# Substitutions in a minibinder against a C-deglycosylation enzyme beta subunit

The target is the beta subunit of a C-deglycosylation enzyme from Alteromonadaceae, or possibly one domain of it.

Target sequence: MTLEASVIKDDAVRSTPSGYEVDVRIAWYRSLPIACLENLSVSINEQQFTADQISIRVNDILIPVNKAGELLDEWWFTQDPITAILPTSSPLSSGETATVNVSLATRIPYIIIGPDTALVQRTDVSKEVTIQ

Starting binder sequence: NYLRIIMRYLKKPLKILFKRLAKMVGDYELYKKFVVAAENEDVSAMINLFFEIIEKLLEKLQKGEVDKEYAIETIEDFGALLQDFIEDYEELNQ

Predicted starting complex, target first:
Amino acid sequence: MTLEASVIKDDAVRSTPSGYEVDVRIAWYRSLPIACLENLSVSINEQQFTADQISIRVNDILIPVNKAGELLDEWWFTQDPITAILPTSSPLSSGETATVNVSLATRIPYIIIGPDTALVQRTDVSKEVTIQ
Amino acid sequence: NYLRIIMRYLKKPLKILFKRLAKMVGDYELYKKFVVAAENEDVSAMINLFFEIIEKLLEKLQKGEVDKEYAIETIEDFGALLQDFIEDYEELNQ
Repeated sequence: MTLEASVIKDDAVRSTPSGYEVDVRIAWYRSLPIACLENLSVSINEQQFTADQISIRVNDILIPVNKAGELLDEWWFTQDPITAILPTSSPLSSGETATVNVSLATRIPYIIIGPDTALVQRTDVSKEVTIQ
Repeated sequence: NYLRIIMRYLKKPLKILFKRLAKMVGDYELYKKFVVAAENEDVSAMINLFFEIIEKLLEKLQKGEVDKEYAIETIEDFGALLQDFIEDYEELNQ
């Protein structure tokens, strides 16, 4: 089973009055600090959400995803998704289907591939889901 | 250095994951023992507690009392982090 298959589960996407929430699981076989999350973007059908528009909820902490690097002592466990919060005034309704694309980069701080350079795992996932 | 930073940071996630395992088996005393062992960097105690909680978890799994996928996922995550902790410990004490 590929790591990409577990990033977005069938029930990962729900609509809210202010947009969407998307549960995103780590694209790695073990837990890493949240600070290892780099560059997250999501699309739902034709709606594109870039990192500067996305906030994440992790361990009851809500921050812009661009500030993930500040969370050195919070962990992205393989058992728990983080929740990407996507603002839009026109979310799809529960029961509708959509194609969700998630693009993320995950820094692997213990795999050094050059001077002061850690491996960055890039993951792109596309999945058809039913909005919850 | 990265290895030393990772080891110091590994105590917190190891304690959290062990607490999840302890909750699955219903044995909070094992979690309390693990917290002490991890804080003392008592690697032998940490390993022994892991085997003890695995034994209890296998009993729960055989009886269908815990979610299999969640249990296996948690064991694998804990094992991977524990292996890194042990390797860092051995390197620092060489």

All structures and effects on binding reported here come from computation, not experiment.

## The target loops around Arg30 and Gln79

The binder candidate p.Ile47Thr/p.Glu73Leu/p.Leu81His comes out ahead of the starting design in the prediction and becomes the parent. On helix 4, Glu73 only grazes target Thr78 and Gln79, whereas Leu73 rests against them. His81 keeps the leucine's contact with target Arg30, reaches Trp75, and adds hydrogen bonds to Arg30 and Ser31. Position 47 makes no steady target contact. Better packing and polar pairing plausibly both contribute, although neither is isolated.

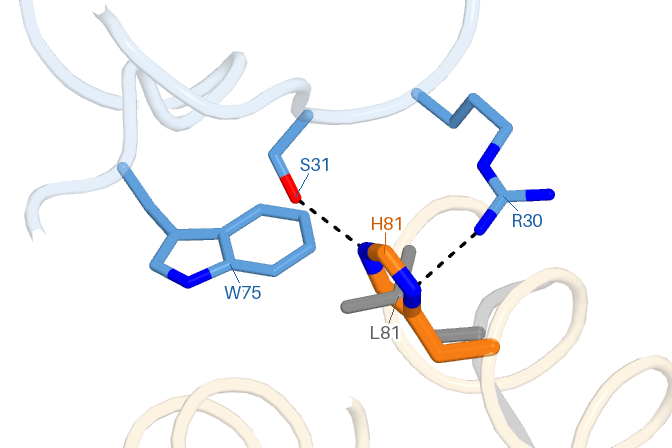
The p.Leu81His substitution beside target Arg30, Ser31 and Trp75, with the old side chain gray, the new one orange and target residues blue. The close-ups each come from a single predicted structure, whose polar contacts are dashed; the discussion ignores those that don't recur across predictions.

The candidate p.Arg20Val/p.Leu73Phe/p.Ala80Ser is expected to be a much weaker binder, and cannot be placed reliably on the target. The parent's Arg20, on helix 1, lies against target Phe77, hydrogen-bonds to Gln79 and forms a salt bridge with Asp80. Valine lacks that reach and charge. Phe73 adds bulk and Ser80 adds polarity at packed positions, so the cause may be shared.

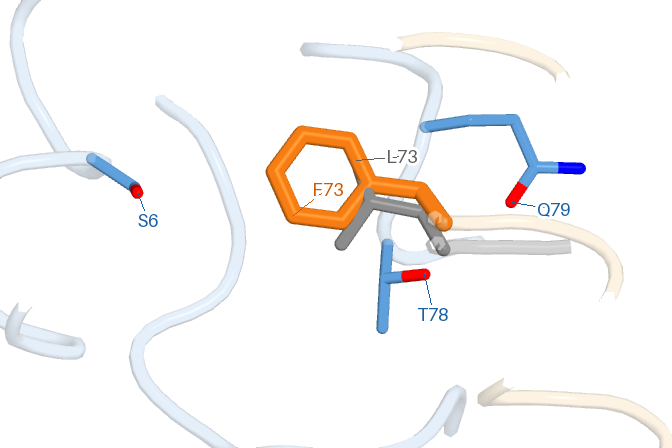
The p.Leu73Phe substitution with target Ser6, Thr78 and Gln79.

The combination p.Tyr9Leu/p.Ile16Trp/p.Asp77His is predicted to be very harmful, again leaving the binding mode uncertain. In the parent, Tyr9 meets target Pro33, Leu72 and Trp75, Ile16 touches target Phe77, and Asp77 hydrogen-bonds to target Ser31 and Gln79. The larger histidine and tryptophan may not fit these sites.

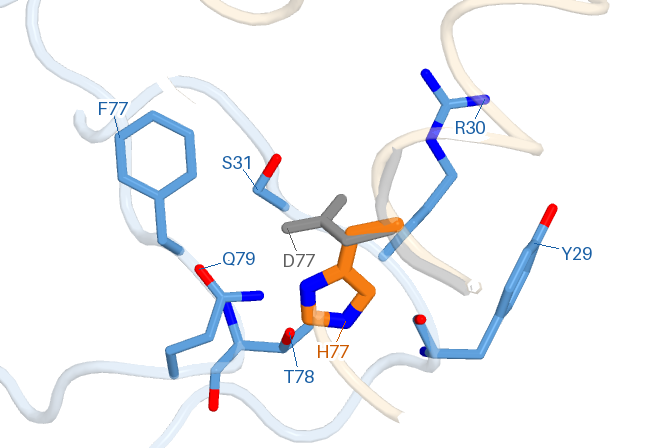
The p.Asp77His substitution, overlaid on the parent's pose, among target Arg30, Ser31, Phe77 and Gln79.

With p.Arg20Asn/p.Glu69Thr, the design falls far behind in the prediction. Asn20 hardly reaches target Gln79 and Asp80, and Thr69 gives up the salt bridge to target Lys9. Binder Asp77 also loses its hydrogen bond to Gln79. Both replacements are short and neutral, suggesting that reach and complementary charge matter at one or both positions.

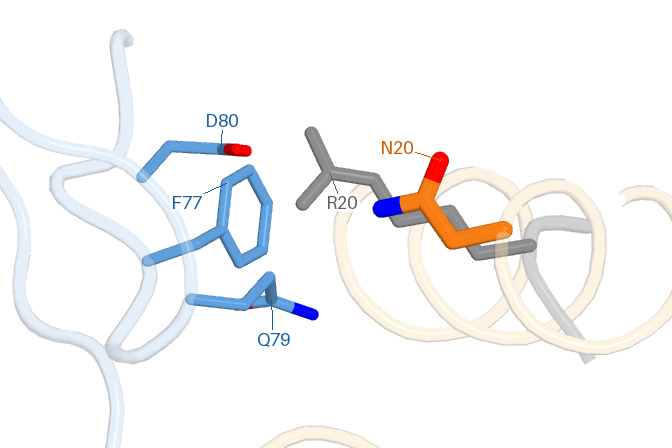
The p.Arg20Asn substitution beside target Phe77, Gln79 and Asp80.

A weaker binder is expected from p.Tyr70Glu/p.Glu76Met/p.Leu81 restored (p.His81Leu). Glu70 loses the tyrosine's contact with target Gln79, and Met76 finds no steady partner. Leu81 still touches target Arg30 but cannot supply the histidine's hydrogen bonds, a plausible part of the cost. Binder Tyr9 also loses much of its contact.

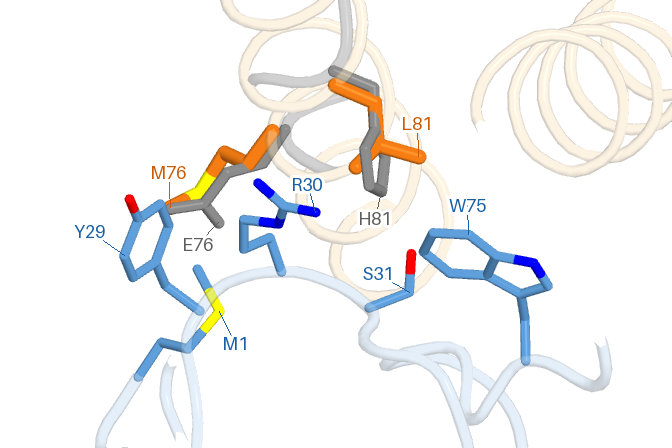
The p.His81Leu and p.Glu76Met substitutions with target Tyr29, Arg30, Ser31 and Trp75.

The pair p.Arg8Asn/p.Glu76Ile is predicted to be helpful, and this candidate becomes the parent. Neither residue at position 8 holds a target contact, and Ile76 only brushes target Tyr29, as the glutamate does. The contacts do not explain the gain.

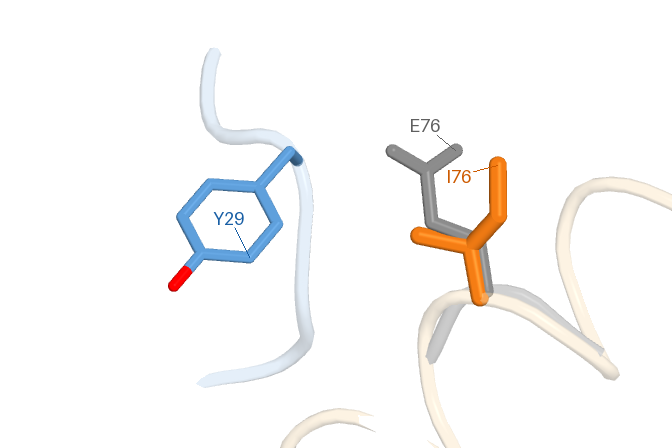
The p.Glu76Ile substitution near target Tyr29.

## The target surface around Trp75 and Phe77

The candidate p.Leu17Phe/p.Glu69Ser/p.Ala80Gly comes out far behind in the prediction, with no dependable placement. The parent's Leu17 sits against target Phe77, where another ring may be too bulky. Serine cannot keep the salt bridge to target Lys9, while glycine removes the methyl group touching target Arg30 and tends to destabilize helices.

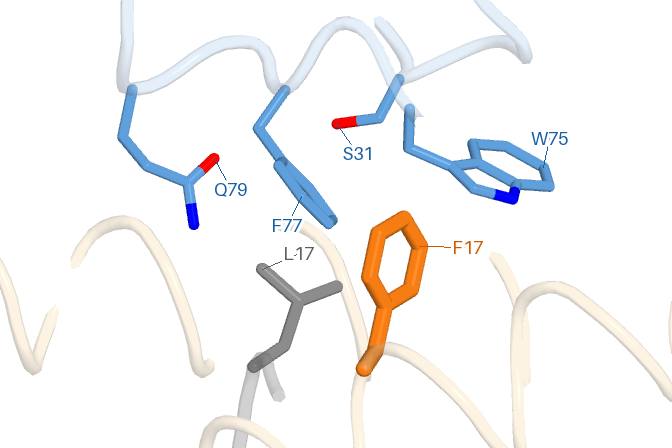
The p.Leu17Phe substitution among target Ser31, Trp75, Phe77 and Gln79.

For p.Lys12Tyr/p.Leu17Met, the predicted effect is harmful. Tyr12 trades a hydrogen bond to the target Asp73 backbone for contact with Trp75, and Met17 still meets target Phe77. Helix 4 contacts rearrange: Asp77 gains a hydrogen bond to target Thr78, but Leu73 loses that residue and His81 loses its bond to target Ser31. The cost may lie in how the helices settle.

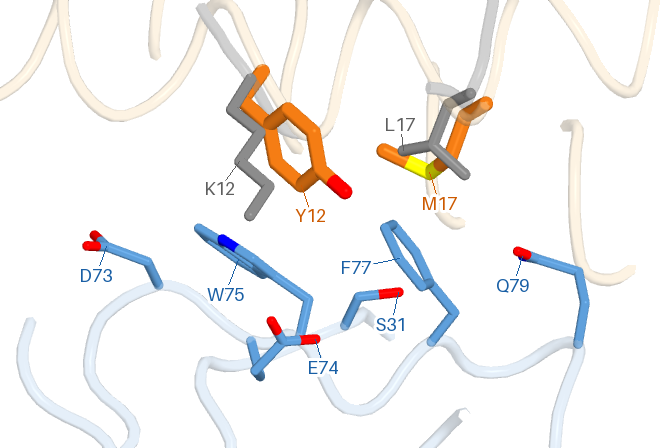
The p.Leu17Met and p.Lys12Tyr substitutions near target Asp73, Trp75 and Phe77.

The candidate p.Leu17Ile/p.Leu73Gln is expected to bind far more weakly. Yet Ile17 still touches target Phe77, and Gln73 keeps contact with target Thr78 while adding a hydrogen bond to its backbone. The contacts offer little explanation, although isoleucine's branching or the cost of burying a polar amide could be responsible.

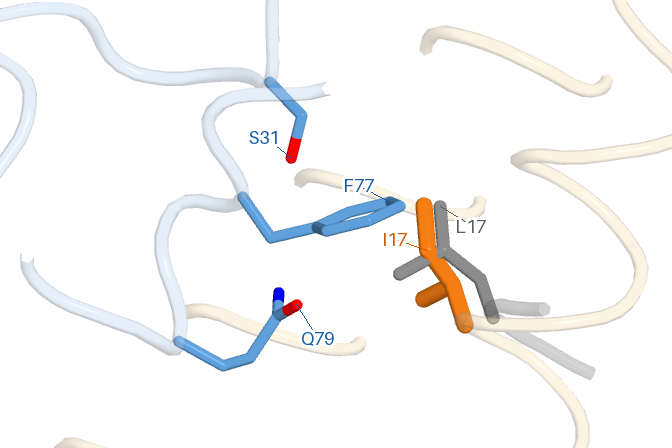
The p.Leu17Ile substitution beside target Ser31, Phe77 and Gln79.

The pair p.Leu10Met/p.Lys12Met is predicted to be harmless but brings no gain, so the parent stays. Both methionines lie against target Trp75, which Leu10 only skims, and the lysine's hydrogen bond to the target Asp73 backbone disappears. That bond seems dispensable, perhaps because nonpolar contact compensates.

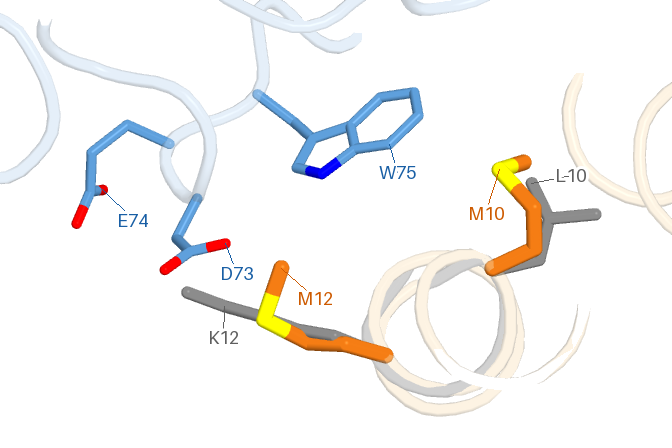
The p.Lys12Met and p.Leu10Met substitutions with target Asp73, Glu74 and Trp75.

A much weaker binder is predicted for p.Leu17Ala/p.Ala80Glu, whose position on the target is unresolved. Alanine removes most of the side chain that meets target Phe77. Glutamate could in principle pair with target Arg30, but may lack room where the parent's Ala80 approaches it closely.

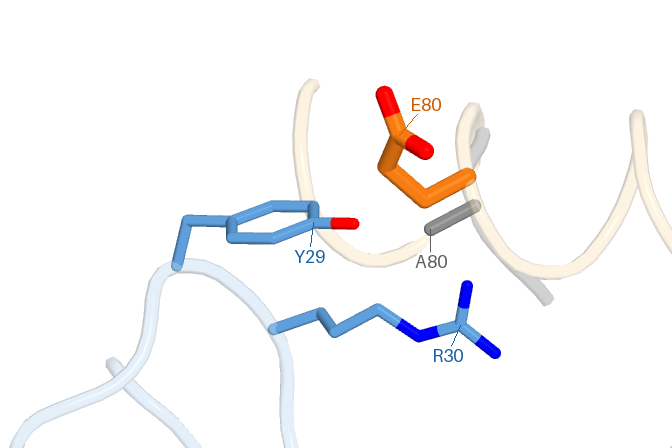
The p.Ala80Glu substitution beside target Tyr29 and Arg30.

## Helix 4 and the flanking contacts of helix 1

The prediction puts p.Glu69Gly/p.Leu73Phe far behind the parent. Gly69 abandons the salt bridge to target Lys9. Despite its size, Phe73 makes only glancing contact with target Thr78 and Gln79, and binder His81 loses its hydrogen bond to target Arg30. The lost charge pair and an ill-fitting ring are both plausible causes.

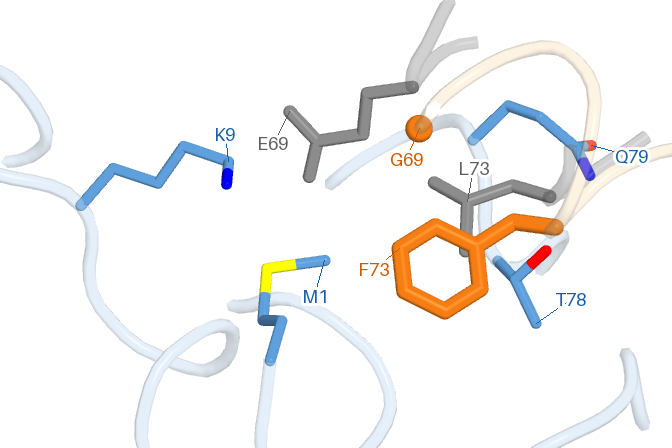
The p.Leu73Phe and p.Glu69Gly substitutions with target Lys9, Thr78 and Gln79.

The candidate p.Tyr9Met/p.Tyr70Phe/p.His81Asn comes out about level in the prediction and is not carried forward. Phe70 keeps the contact with target Gln79, suggesting that the hydroxyl is unnecessary. Asn81 preserves the hydrogen bonds to target Arg30 and Ser31. Met9 loses the bond to the target Leu72 backbone and only grazes the surrounding patch, while binder Asp77 gains a bond to the target Thr78 backbone. Tyr9 therefore appears replaceable in this setting.

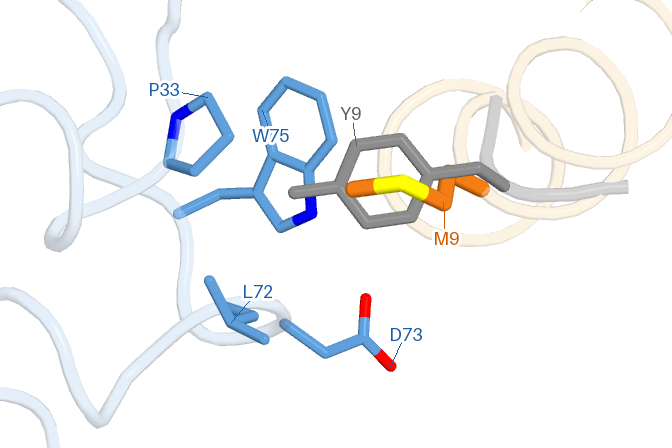
The p.Tyr9Met substitution near target Pro33, Leu72, Asp73 and Trp75.

Together, p.Tyr9Lys/p.Asp77Asn are predicted to be strongly harmful. Lys9 scarcely meets target Leu72 and Trp75. Asn77 keeps hydrogen bonds to target Ser31 and Gln79, but loses the Ser31 backbone bond and the contact with Arg30. Binder His81 loses its hydrogen bonds too. The aspartate's charge may organize this polar network, though placing lysine by a nonpolar patch could also be costly.

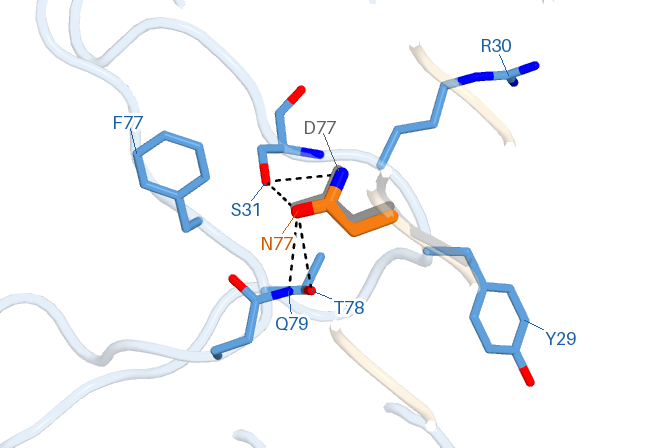
The p.Asp77Asn substitution among target Arg30, Ser31, Thr78 and Gln79.

The candidate p.Tyr70Leu/p.Ile76Phe/p.Asp84Trp is expected to be a weaker binder. Leu70 still meets target Gln79, and Phe76 has no steady partner. Trp84 reaches target Tyr110 but gives up the salt bridge to Arg30, an exchange that may be unfavorable.

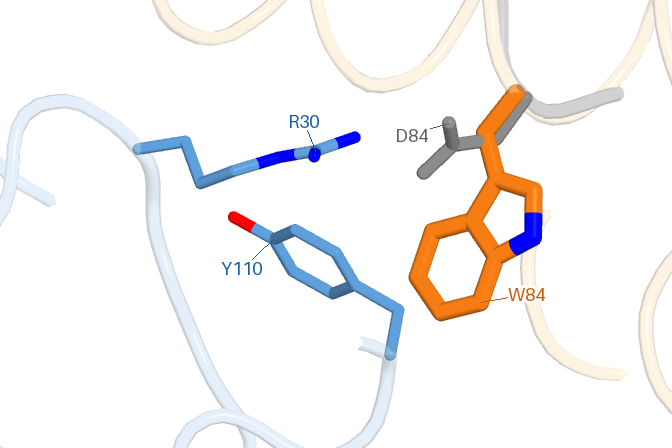
The p.Asp84Trp substitution with target Arg30 and Tyr110.

With p.Pro13Lys/p.Lys68Glu, the design drops far behind in the prediction. Pro13 lies against both target Trp75 and Phe77, whereas Lys13 keeps only Trp75, and binder Tyr9 loses target Pro33 and Leu72. Position 68 has no steady target contact either way. Proline's compact ring probably suits this aromatic surface better, though the charge reversal is not tested separately.

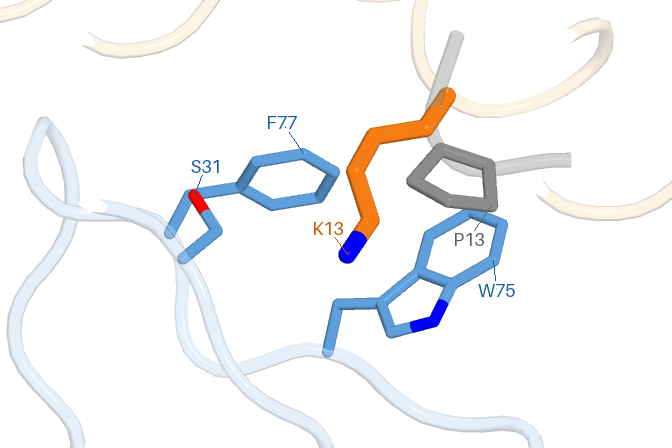
The p.Pro13Lys substitution beside target Ser31, Trp75 and Phe77.

## The interface as a whole

The best design carries p.Arg8Asn/p.Ile47Thr/p.Glu73Leu/p.Glu76Ile/p.Leu81His. It is expected to be a much stronger binder than the starting design, and its interface is modelled with confidence.

Final binder sequence: NYLRIIMNYLKKPLKILFKRLAKMVGDYELYKKFVVAAENEDVSAMTNLFFEIIEKLLEKLQKGEVDKEYAILTIIDFGAHLQDFIEDYEELNQ

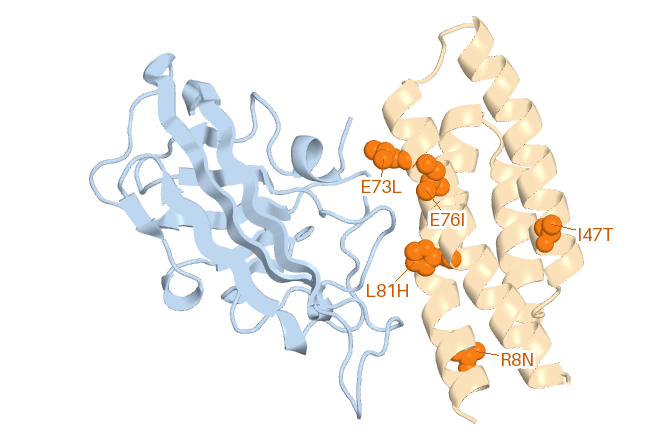
The final complex, with the target pale blue, the binder pale orange and side chains that differ from the start as orange spheres.

Because every candidate combines substitutions, preferences at single positions are inferences. On helix 1, the predictions favor the nonpolar Pro13, Ile16 and Leu17 against target Phe77, with Pro13 also meeting Trp75 and Arg20 reaching target Gln79 and Asp80. Positions 9, 10 and 12 appear more forgiving and accept methionine.

On helix 4, they favor acidic residues at 69, facing target Lys9, and at 77 and 84, near target Arg30. They also favor an aromatic ring at 70, leucine at 73, a small alanine at 80, and a hydrogen-bonding histidine or asparagine at 81. Changes to avoid, by these predictions, include removing those charges, reshaping Leu17, enlarging residues 73 or 80, and placing lysine at 9 or 13 against the target's nonpolar patch.